Side-chain swaps in a minibinder against FlgN

The target is the flagellar protein FlgN from Sphingomonadaceae, possibly a single domain of it. Its site combines a helical surface, where nonpolar side chains lie among charged ones, with a loop that offers backbone groups for hydrogen bonding.

Target sequence: MKHAPAFAELNALDDDLLCGVGRLVCAWGVLEQRLEQKISLLREAAGDVRTLCSRSRPGMGKLLGELRAMVSIRDKRNATVLGEIAELERDIQRIDRFRGLIISGFQGAEPGGFACRDQKNVQAHVSYDQLNAEIVNLNRIGERLLAL

Starting binder, 65 residues: MSIREIIRRIRRLARRLPEEEQRRVDEQLDSLIRMWERAGAGDNDPDFKYLFQAILDDVEELVNQ

Backbone model:
Amino acid sequence: MKHAPAFAELNALDDDLLCGVGRLVCAWGVLEQRLEQKISLLREAAGDVRTLCSRSRPGMGKLLGELRAMVSIRDKRNATVLGEIAELERDIQRIDRFRGLIISGFQGAEPGGFACRDQKNVQAHVSYDQLNAEIVNLNRIGERLLAL
Amino acid sequence: MSIREIIRRIRRLARRLPEEEQRRVDEQLDSLIRMWERAGAGDNDPDFKYLFQAILDDVEELVNQ
């Protein structure tokens, strides 16, 4: 049975860890914006110059689906390019799970990091180095998306 | 649903929107139709179907606010 941690556990987190979590959250948003920009460039190159109706920000899944469709059309379903998109999707999914673990699974401070618990009630340790590594990975994913 | 059916549904739902929003939907739809026609793609092309479905999803969201 899951047990909710005390709010006071947040007070035991080092500022560096909190900053790392903050940077991860923002880095995800930056990636979403870069993907929106890439889709806009693909539309423009295809002769689509309309202004979009923007009631809500689309989620990562919707953005990736649109990217896949646009690139597939442009490159006539080139298998190598679609394979690269599939690899990017898997990398993004892995990092999305890590992000969700942190946002929804926090359990408490530990030496060198904090404990999180996933939906299967499996506990994991999150360190500052892991936070930094995934932020770097998001930036590299952004560069790979731009090169498509 | 075929691409022509998706287009028809988009237009039907868009009539429920204020005039300015209808115009934006029409512009979006017309642009994608031109892409579709230039590509010579069929009525069930999965890539274009995905893109037309995305417009339909946006229109449904606008109507349901």

All structures and binding effects here are predictions, not experimental findings.

At the start, binder helix 2 runs along the target from A46 to L52. Helix 3 sets F48, Y50 and L51 against the target helix bearing A69, M70 and I73, while binder D45 and D47 pair with target R77. Each mutant is made from the parent sequence, meaning the best design so far, and compared with it. Swapped positions are always the binder's.

The effect of R to I at position 24 with D to W at position 47 on predicted binding is strongly detrimental. I24, on helix 2, gains contact with target R50, T51 and L52. W47 still lies on the target helix, but gives up the aspartate's hydrogen bond to target S72 and salt bridge to R77. Those polar losses may outweigh the added packing, and neither swap is kept.

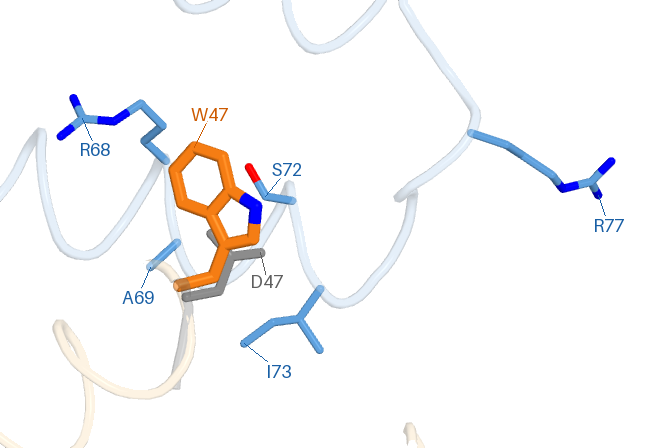
D to W at position 47, with the old side chain gray, the new one orange, and target R68, A69, S72, I73 and R77 blue. Here and below, any dashes link polar atoms that lie close in one sampled model; a bond that most other predictions lack is treated as absent in the text.

Checked in silico, L to F at position 51 with D to N at position 58 looks like a major downgrade. In the parent sequence, L51 rests on target A69 and M70, and D58 pairs with target K62. The mutant cannot be placed reliably on the target, so crowding by the ring and loss of the charge are only possible explanations.

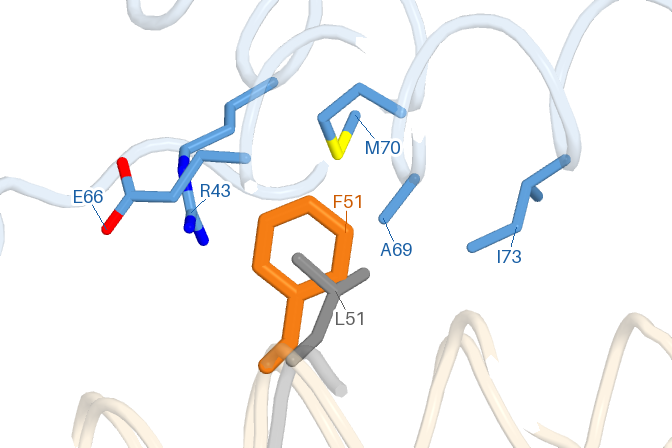
L to F at position 51, beside target E66, A69, M70 and I73.

The mutant with Q to E at position 28 and A to L at position 54 behaves as an improved binder in the model. E28 keeps the glutamine's contact with target L52 and adds hydrogen bonds to the backbone of T51 and L52, a role that suits a carboxylate. On helix 3, L54 reaches target K62 and E66, where alanine only grazed K62. The salt bridge to target K62 shifts from binder D58 to D57. Either swap could supply the gain, and both enter the parent sequence.

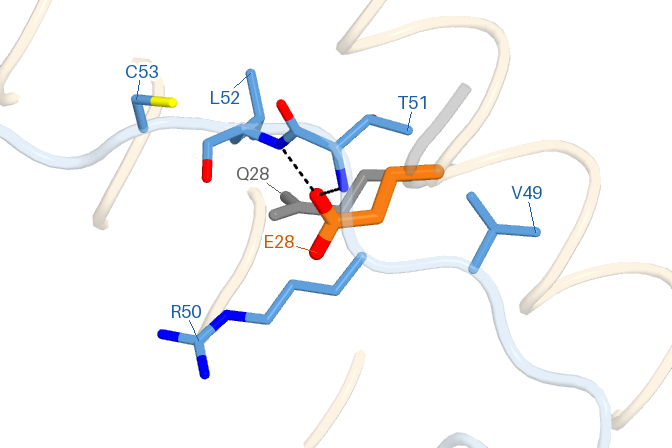
Q to E at position 28, with the target loop from V49 to C53.

In terms of predicted binding, M to Y at position 35 with L to V at position 62 makes the binder superior to the parent sequence. Y35, on helix 2, lies against target A46 and I73, dropping the methionine's contacts with D48 and M70. V62, late in helix 3, meets target R55, whereas leucine only brushed the loop. The contacts do not clearly explain the gain, but both swaps are carried forward.

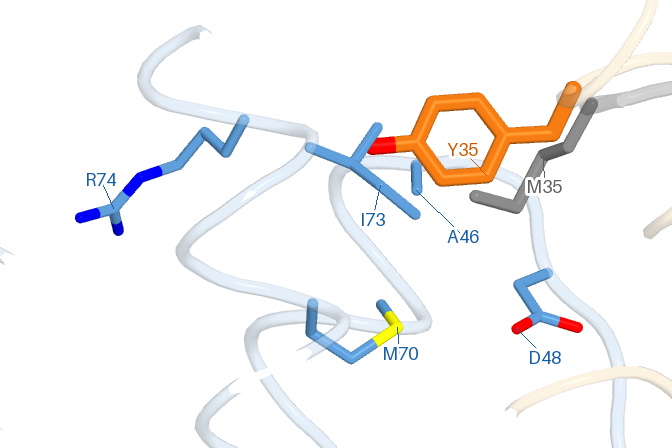
M to Y at position 35, among target A46, D48, M70, I73 and R74.

With E to R at position 28, L to K at position 54 and D to L at position 57, the binder is predicted to bind far less avidly. R28 still touches the target loop but loses the backbone hydrogen bonds, and K54 puts a positive charge beside target K62. L57 finds no lasting partner. Adding cations to this basic region is a plausible cause, and the parent sequence stands.

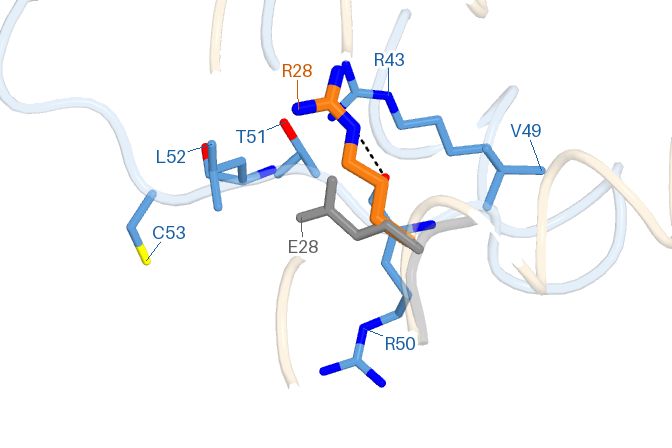
E to R at position 28, near target R43 and V49 through C53.

Y to R at position 35 with V to L at position 62 appears detrimental to modelled binding. R35 forms a salt bridge with target D48 but leaves I73, and binder R38 loses its hydrogen bond to the backbone of target A46. L62 contacts target S54 instead of R55. The new charge pair apparently does not cover these losses.

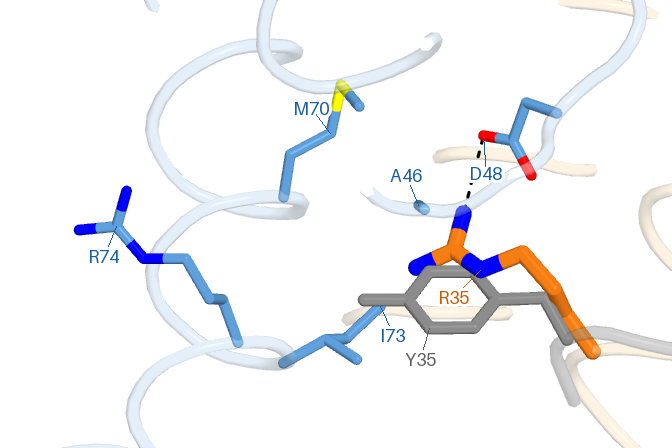
Y to R at position 35, with target A46, D48 and I73.

The computed effect of R to S at position 38 with D to H at position 45 is detrimental. Serine, on helix 2, does not reach the backbone of target A46 as arginine did. H45, in the loop before helix 3, only skims target I73 and R77, with no salt bridge. Each swap removes a polar link, so either could be responsible.

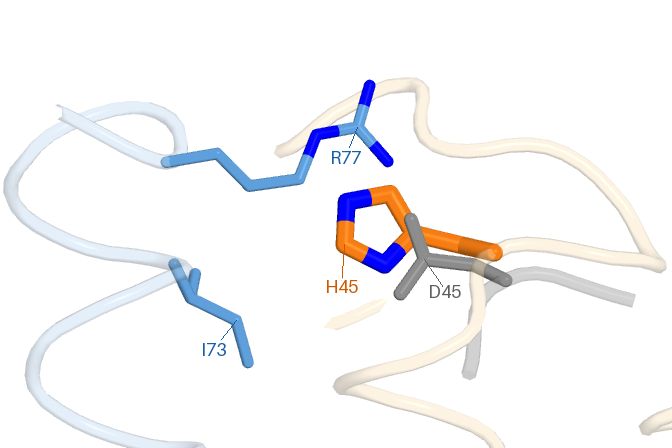
D to H at position 45, next to target I73 and R77.

Checked in silico, E to D at position 21 with E to F at positions 27 and 28 looks like a large downgrade. D21 retains the salt bridge to target R55, and both rings settle on the target loop. F28, however, cannot hydrogen bond to the backbone of target T51 and L52, and binder S31 loses its bond to target V49. Nonpolar bulk seems a poor substitute for these bonds.

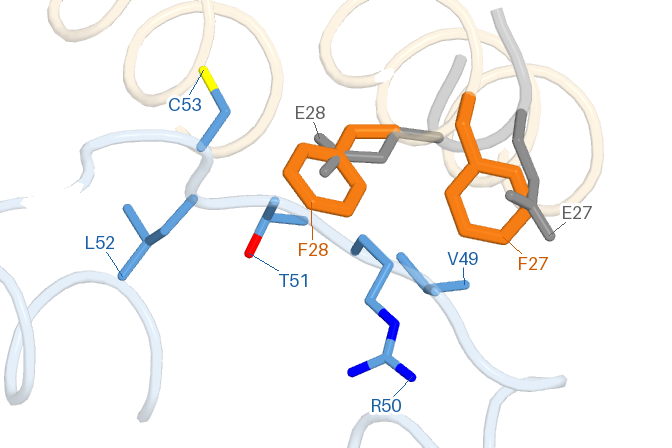
E to F at positions 27 and 28, along target V49 through C53.

The mutant with E to Y at position 28, L to N at position 32 and Y to Q at position 35 behaves as a severely compromised binder in the model. Y28 turns to target R43 and D48, abandoning the loop backbone. N32 stays marginal, and Q35 hardly reaches target A46. Binder S31 and R38 also lose their bonds to the target backbone, suggesting that much of helix 2 loosens.

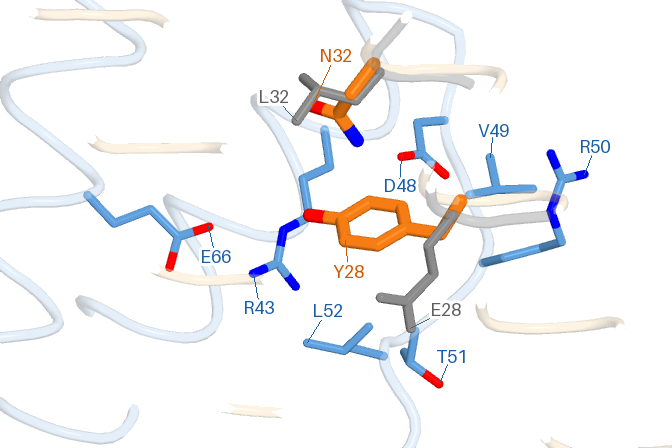
E to Y at position 28 and L to N at position 32, with target R43, D48 through L52, and E66.

In terms of predicted binding, E to D at position 21 with P to K at position 46 leaves the binder on par with the parent sequence. D21 touches target L52 in place of the salt bridge to R55, which suggests that this bridge is dispensable. Position 46, at the start of helix 3, has little target contact with either side chain. Neither swap is kept.

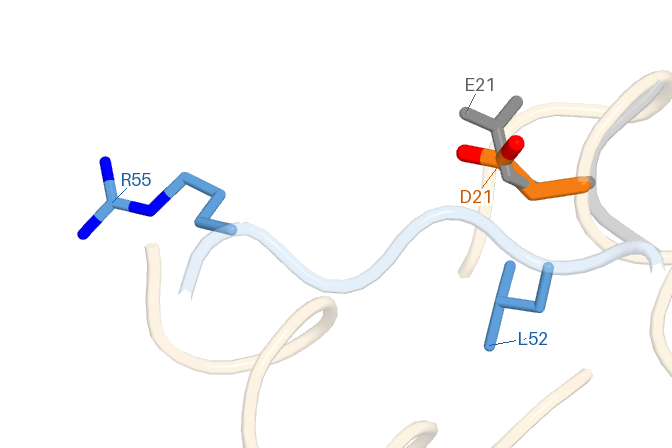
E to D at position 21, near target L52 and R55.

With S to Y at position 31 and L to G at position 51, the binder is expected to bind much less avidly. The small S31 fits against target D48 and V49 and bonds to the V49 backbone, while L51 covers target A69 and M70. Tyrosine may be too large, and glycine removes packing and tends to weaken helices. The model finds no dependable bound arrangement, so these remain conjectures.

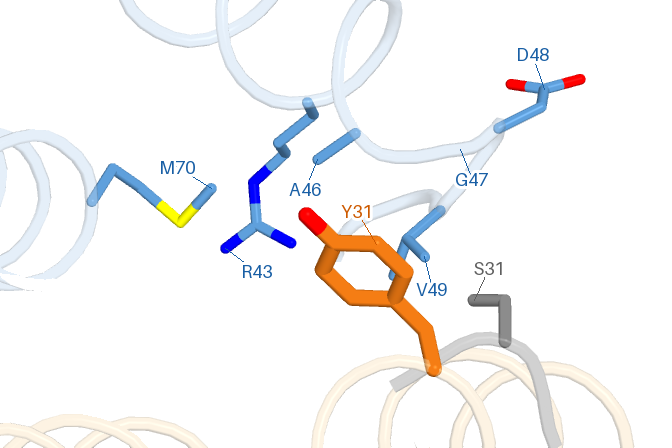
S to Y at position 31, with target R43, A46 through V49, and M70.

E to R at position 21 with Y to R at position 35 appears strongly detrimental to computed binding. R21 forfeits the pairing with target R55. R35 again exchanges target I73 for a salt bridge to D48, and binder R38 again loses its backbone bond. The repetition argues against arginine at position 35, although it has a companion swap both times.

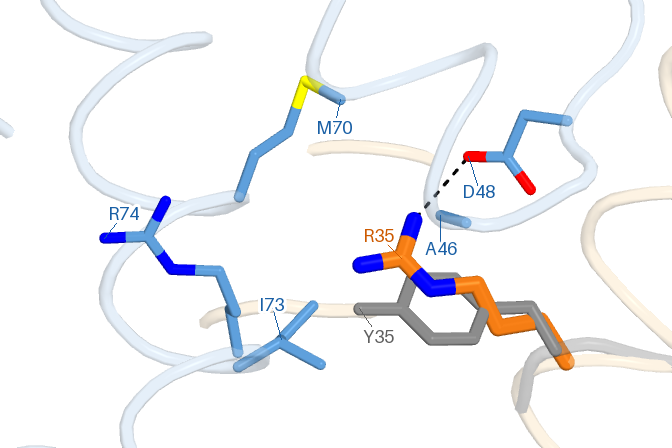
Y to R at position 35, among target A46, D48, M70, I73 and R74.

The predicted effect of E to L at position 27, Y to M at position 35 and L to A at position 54 is strongly detrimental. L27 loses the glutamate's contact with target V49, M35 lies on target A46 and M70 without I73, and A54 falls short of target K62 and E66. Two of these swaps restore starting residues, so the result supports the earlier changes without separating their contributions.

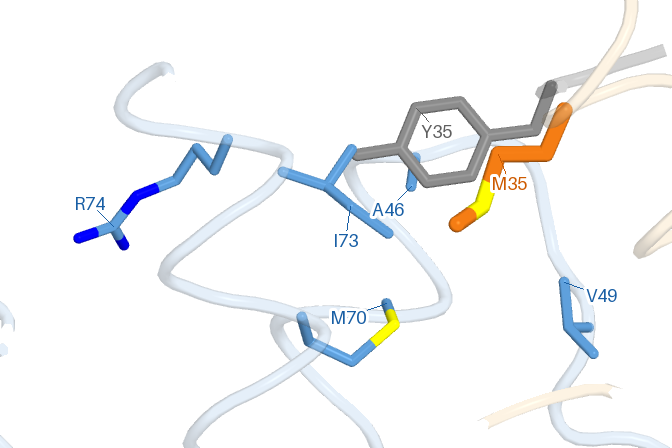
Y to M at position 35, with target A46, V49, M70 and I73.

Checked in silico, E to D at position 21, Y to L at position 35 and D to E at position 58 together look like a wash. L35 holds target A46 but not I73. D21 and E58 each trade a salt bridge for contact with target L52, while binder D57 takes over the pairing with target K62, perhaps compensating. The parent sequence is unchanged.

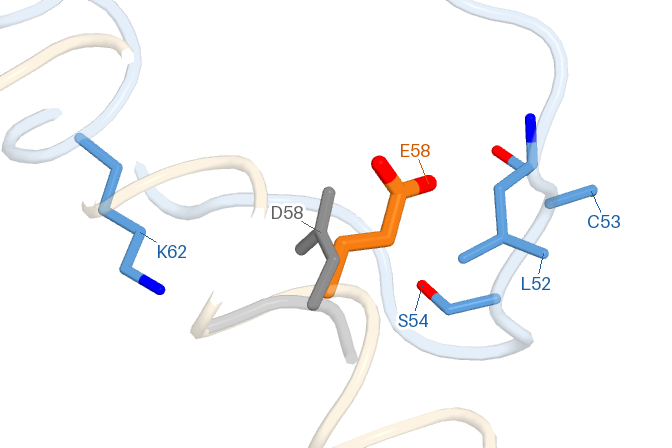
D to E at position 58, near target L52, C53, S54 and K62.

The mutant with E to L at position 21, Y to T at position 50 and I to Y at position 55 behaves as an improved binder in the model. L21 gives up the salt bridge to target R55, and T50 keeps target A69 while releasing G65 and E66. Y55, on helix 3, spans target R50 and L52, where isoleucine met only R50. Binder R24 and E28 also gain hydrogen bonds to target T51. A closer fit to the loop may account for the gain, and all three swaps join the parent sequence.

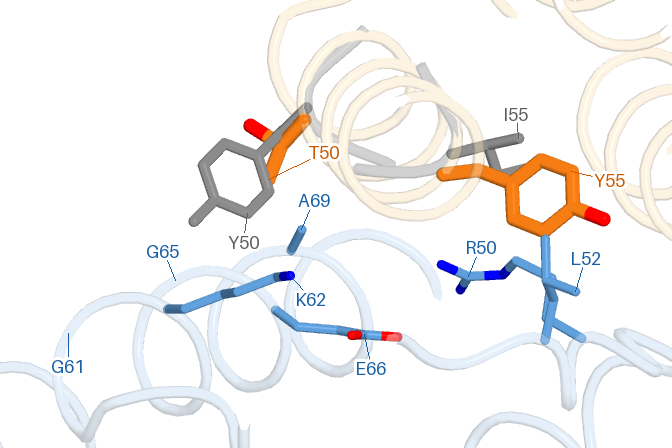
Y to T at position 50 and I to Y at position 55, with target R50, L52, G65, E66 and A69.

In terms of predicted binding, R to Y at position 24 with Y to T at position 55 makes the binder far inferior to the parent sequence. R24 bonds to both the backbone and side chain of target T51, which Y24 merely brushes. T55 loses the ring's contacts with target R50 and L52. Both helices thus lose some hold on the loop, the likely reason for the drop.

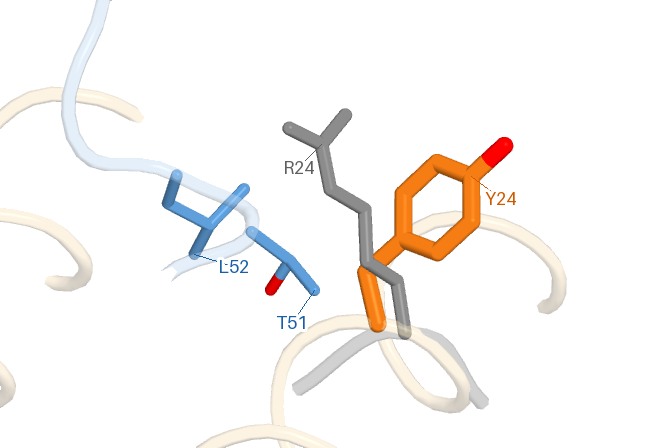
R to Y at position 24, beside target T51 and L52.

With E to D at position 27 and E to R at position 61, the binder is predicted to bind much as before. Position 27 remains at the fringe of target V49. R61, late in helix 3, still touches target S54 but loses its hydrogen bond and approaches the like charge of target K62. New contacts from binder Q65 to target S54 and R55 may offset this. Neither swap is adopted.

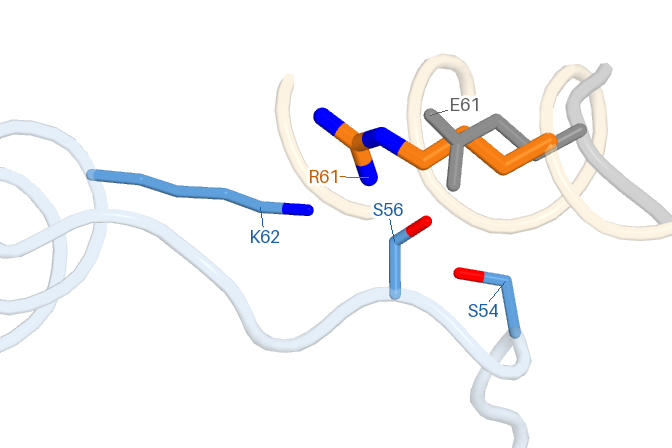
E to R at position 61, near target S54, S56 and K62.

E to D at position 27 with Y to L at position 35 appears inconsequential for modelled binding. D27 is again peripheral, and L35 again keeps target A46 while releasing I73. Leucine's two neutral showings suggest that position 35 does not require a ring. The parent sequence stays as it is.

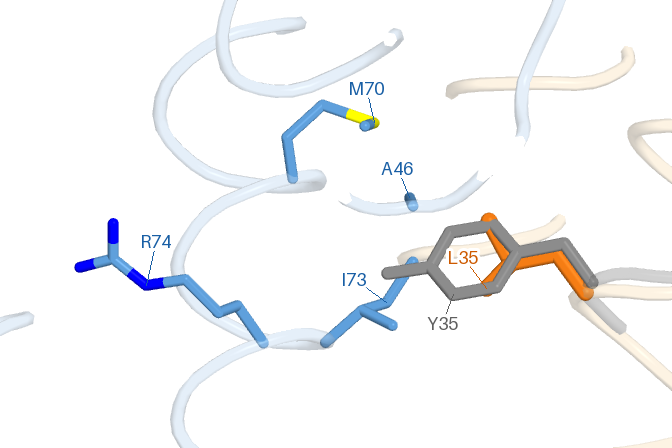
Y to L at position 35, with target A46, M70, I73 and R74.

The effect of R to S at position 24 with L to T at position 51 on predicted binding is detrimental. S24 loses the hydrogen bonds to target T51. The binder's L51 sits among target E66, A69, M70 and I73, whereas threonine makes only glancing contact. Both replacements are probably too short for their roles, and neither is kept.

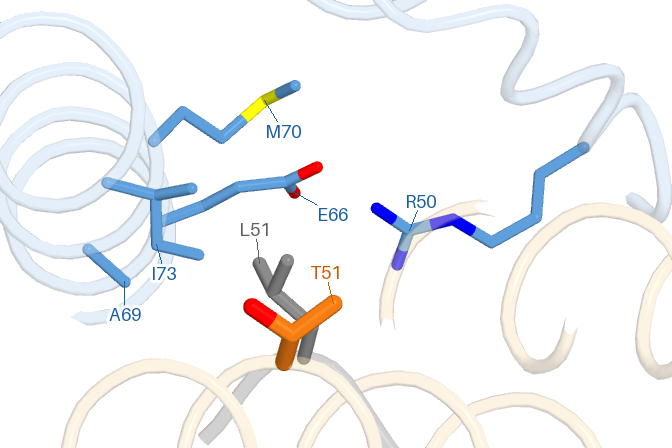
L to T at position 51, among target R50, E66, A69, M70 and I73.

The best design overall carries L21, E28, Y35, T50, L54, Y55 and V62 in place of the starting residues. It is predicted to bind far better than the start, and its interface is modelled with confidence.

Final sequence: MSIREIIRRIRRLARRLPEELQRRVDEELDSLIRYWERAGAGDNDPDFKTLFQLYLDDVEEVVNQ

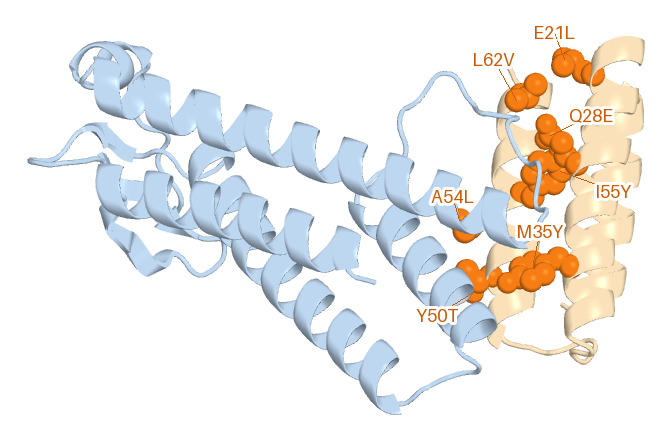
The final complex, with the target pale blue, the binder pale orange, and side chains that differ from the start as orange spheres.

The predictions favor a binder that hydrogen bonds to the target loop while packing against the neighboring helix, though every mutant combines swaps and individual roles are inferred. At the loop, they favor glutamate at position 28 for the backbone of target T51 and L52, arginine at 24 for target T51, and a small serine at 31 for target V49. Tyrosine at 55 covers target R50 and L52, and arginine at 38 reaches the backbone of target A46.

On the helical surface, they favor leucine at binder positions 51 and 54, tyrosine or leucine at 35, aspartates at 45 and 47 facing target R77, and an acid within reach of target K62. Binder positions 21, 27, 46 and 61 tolerate some change, and position 50 does not need a large side chain. The changes to avoid are aromatic or positive residues at 28, arginine at 35, lysine at 54, and swaps that shorten the side chains at 24, 51, 54 or 55. Extra packing or a new salt bridge does not appear to repay lost hydrogen bonds to the target backbone from A46 to L52.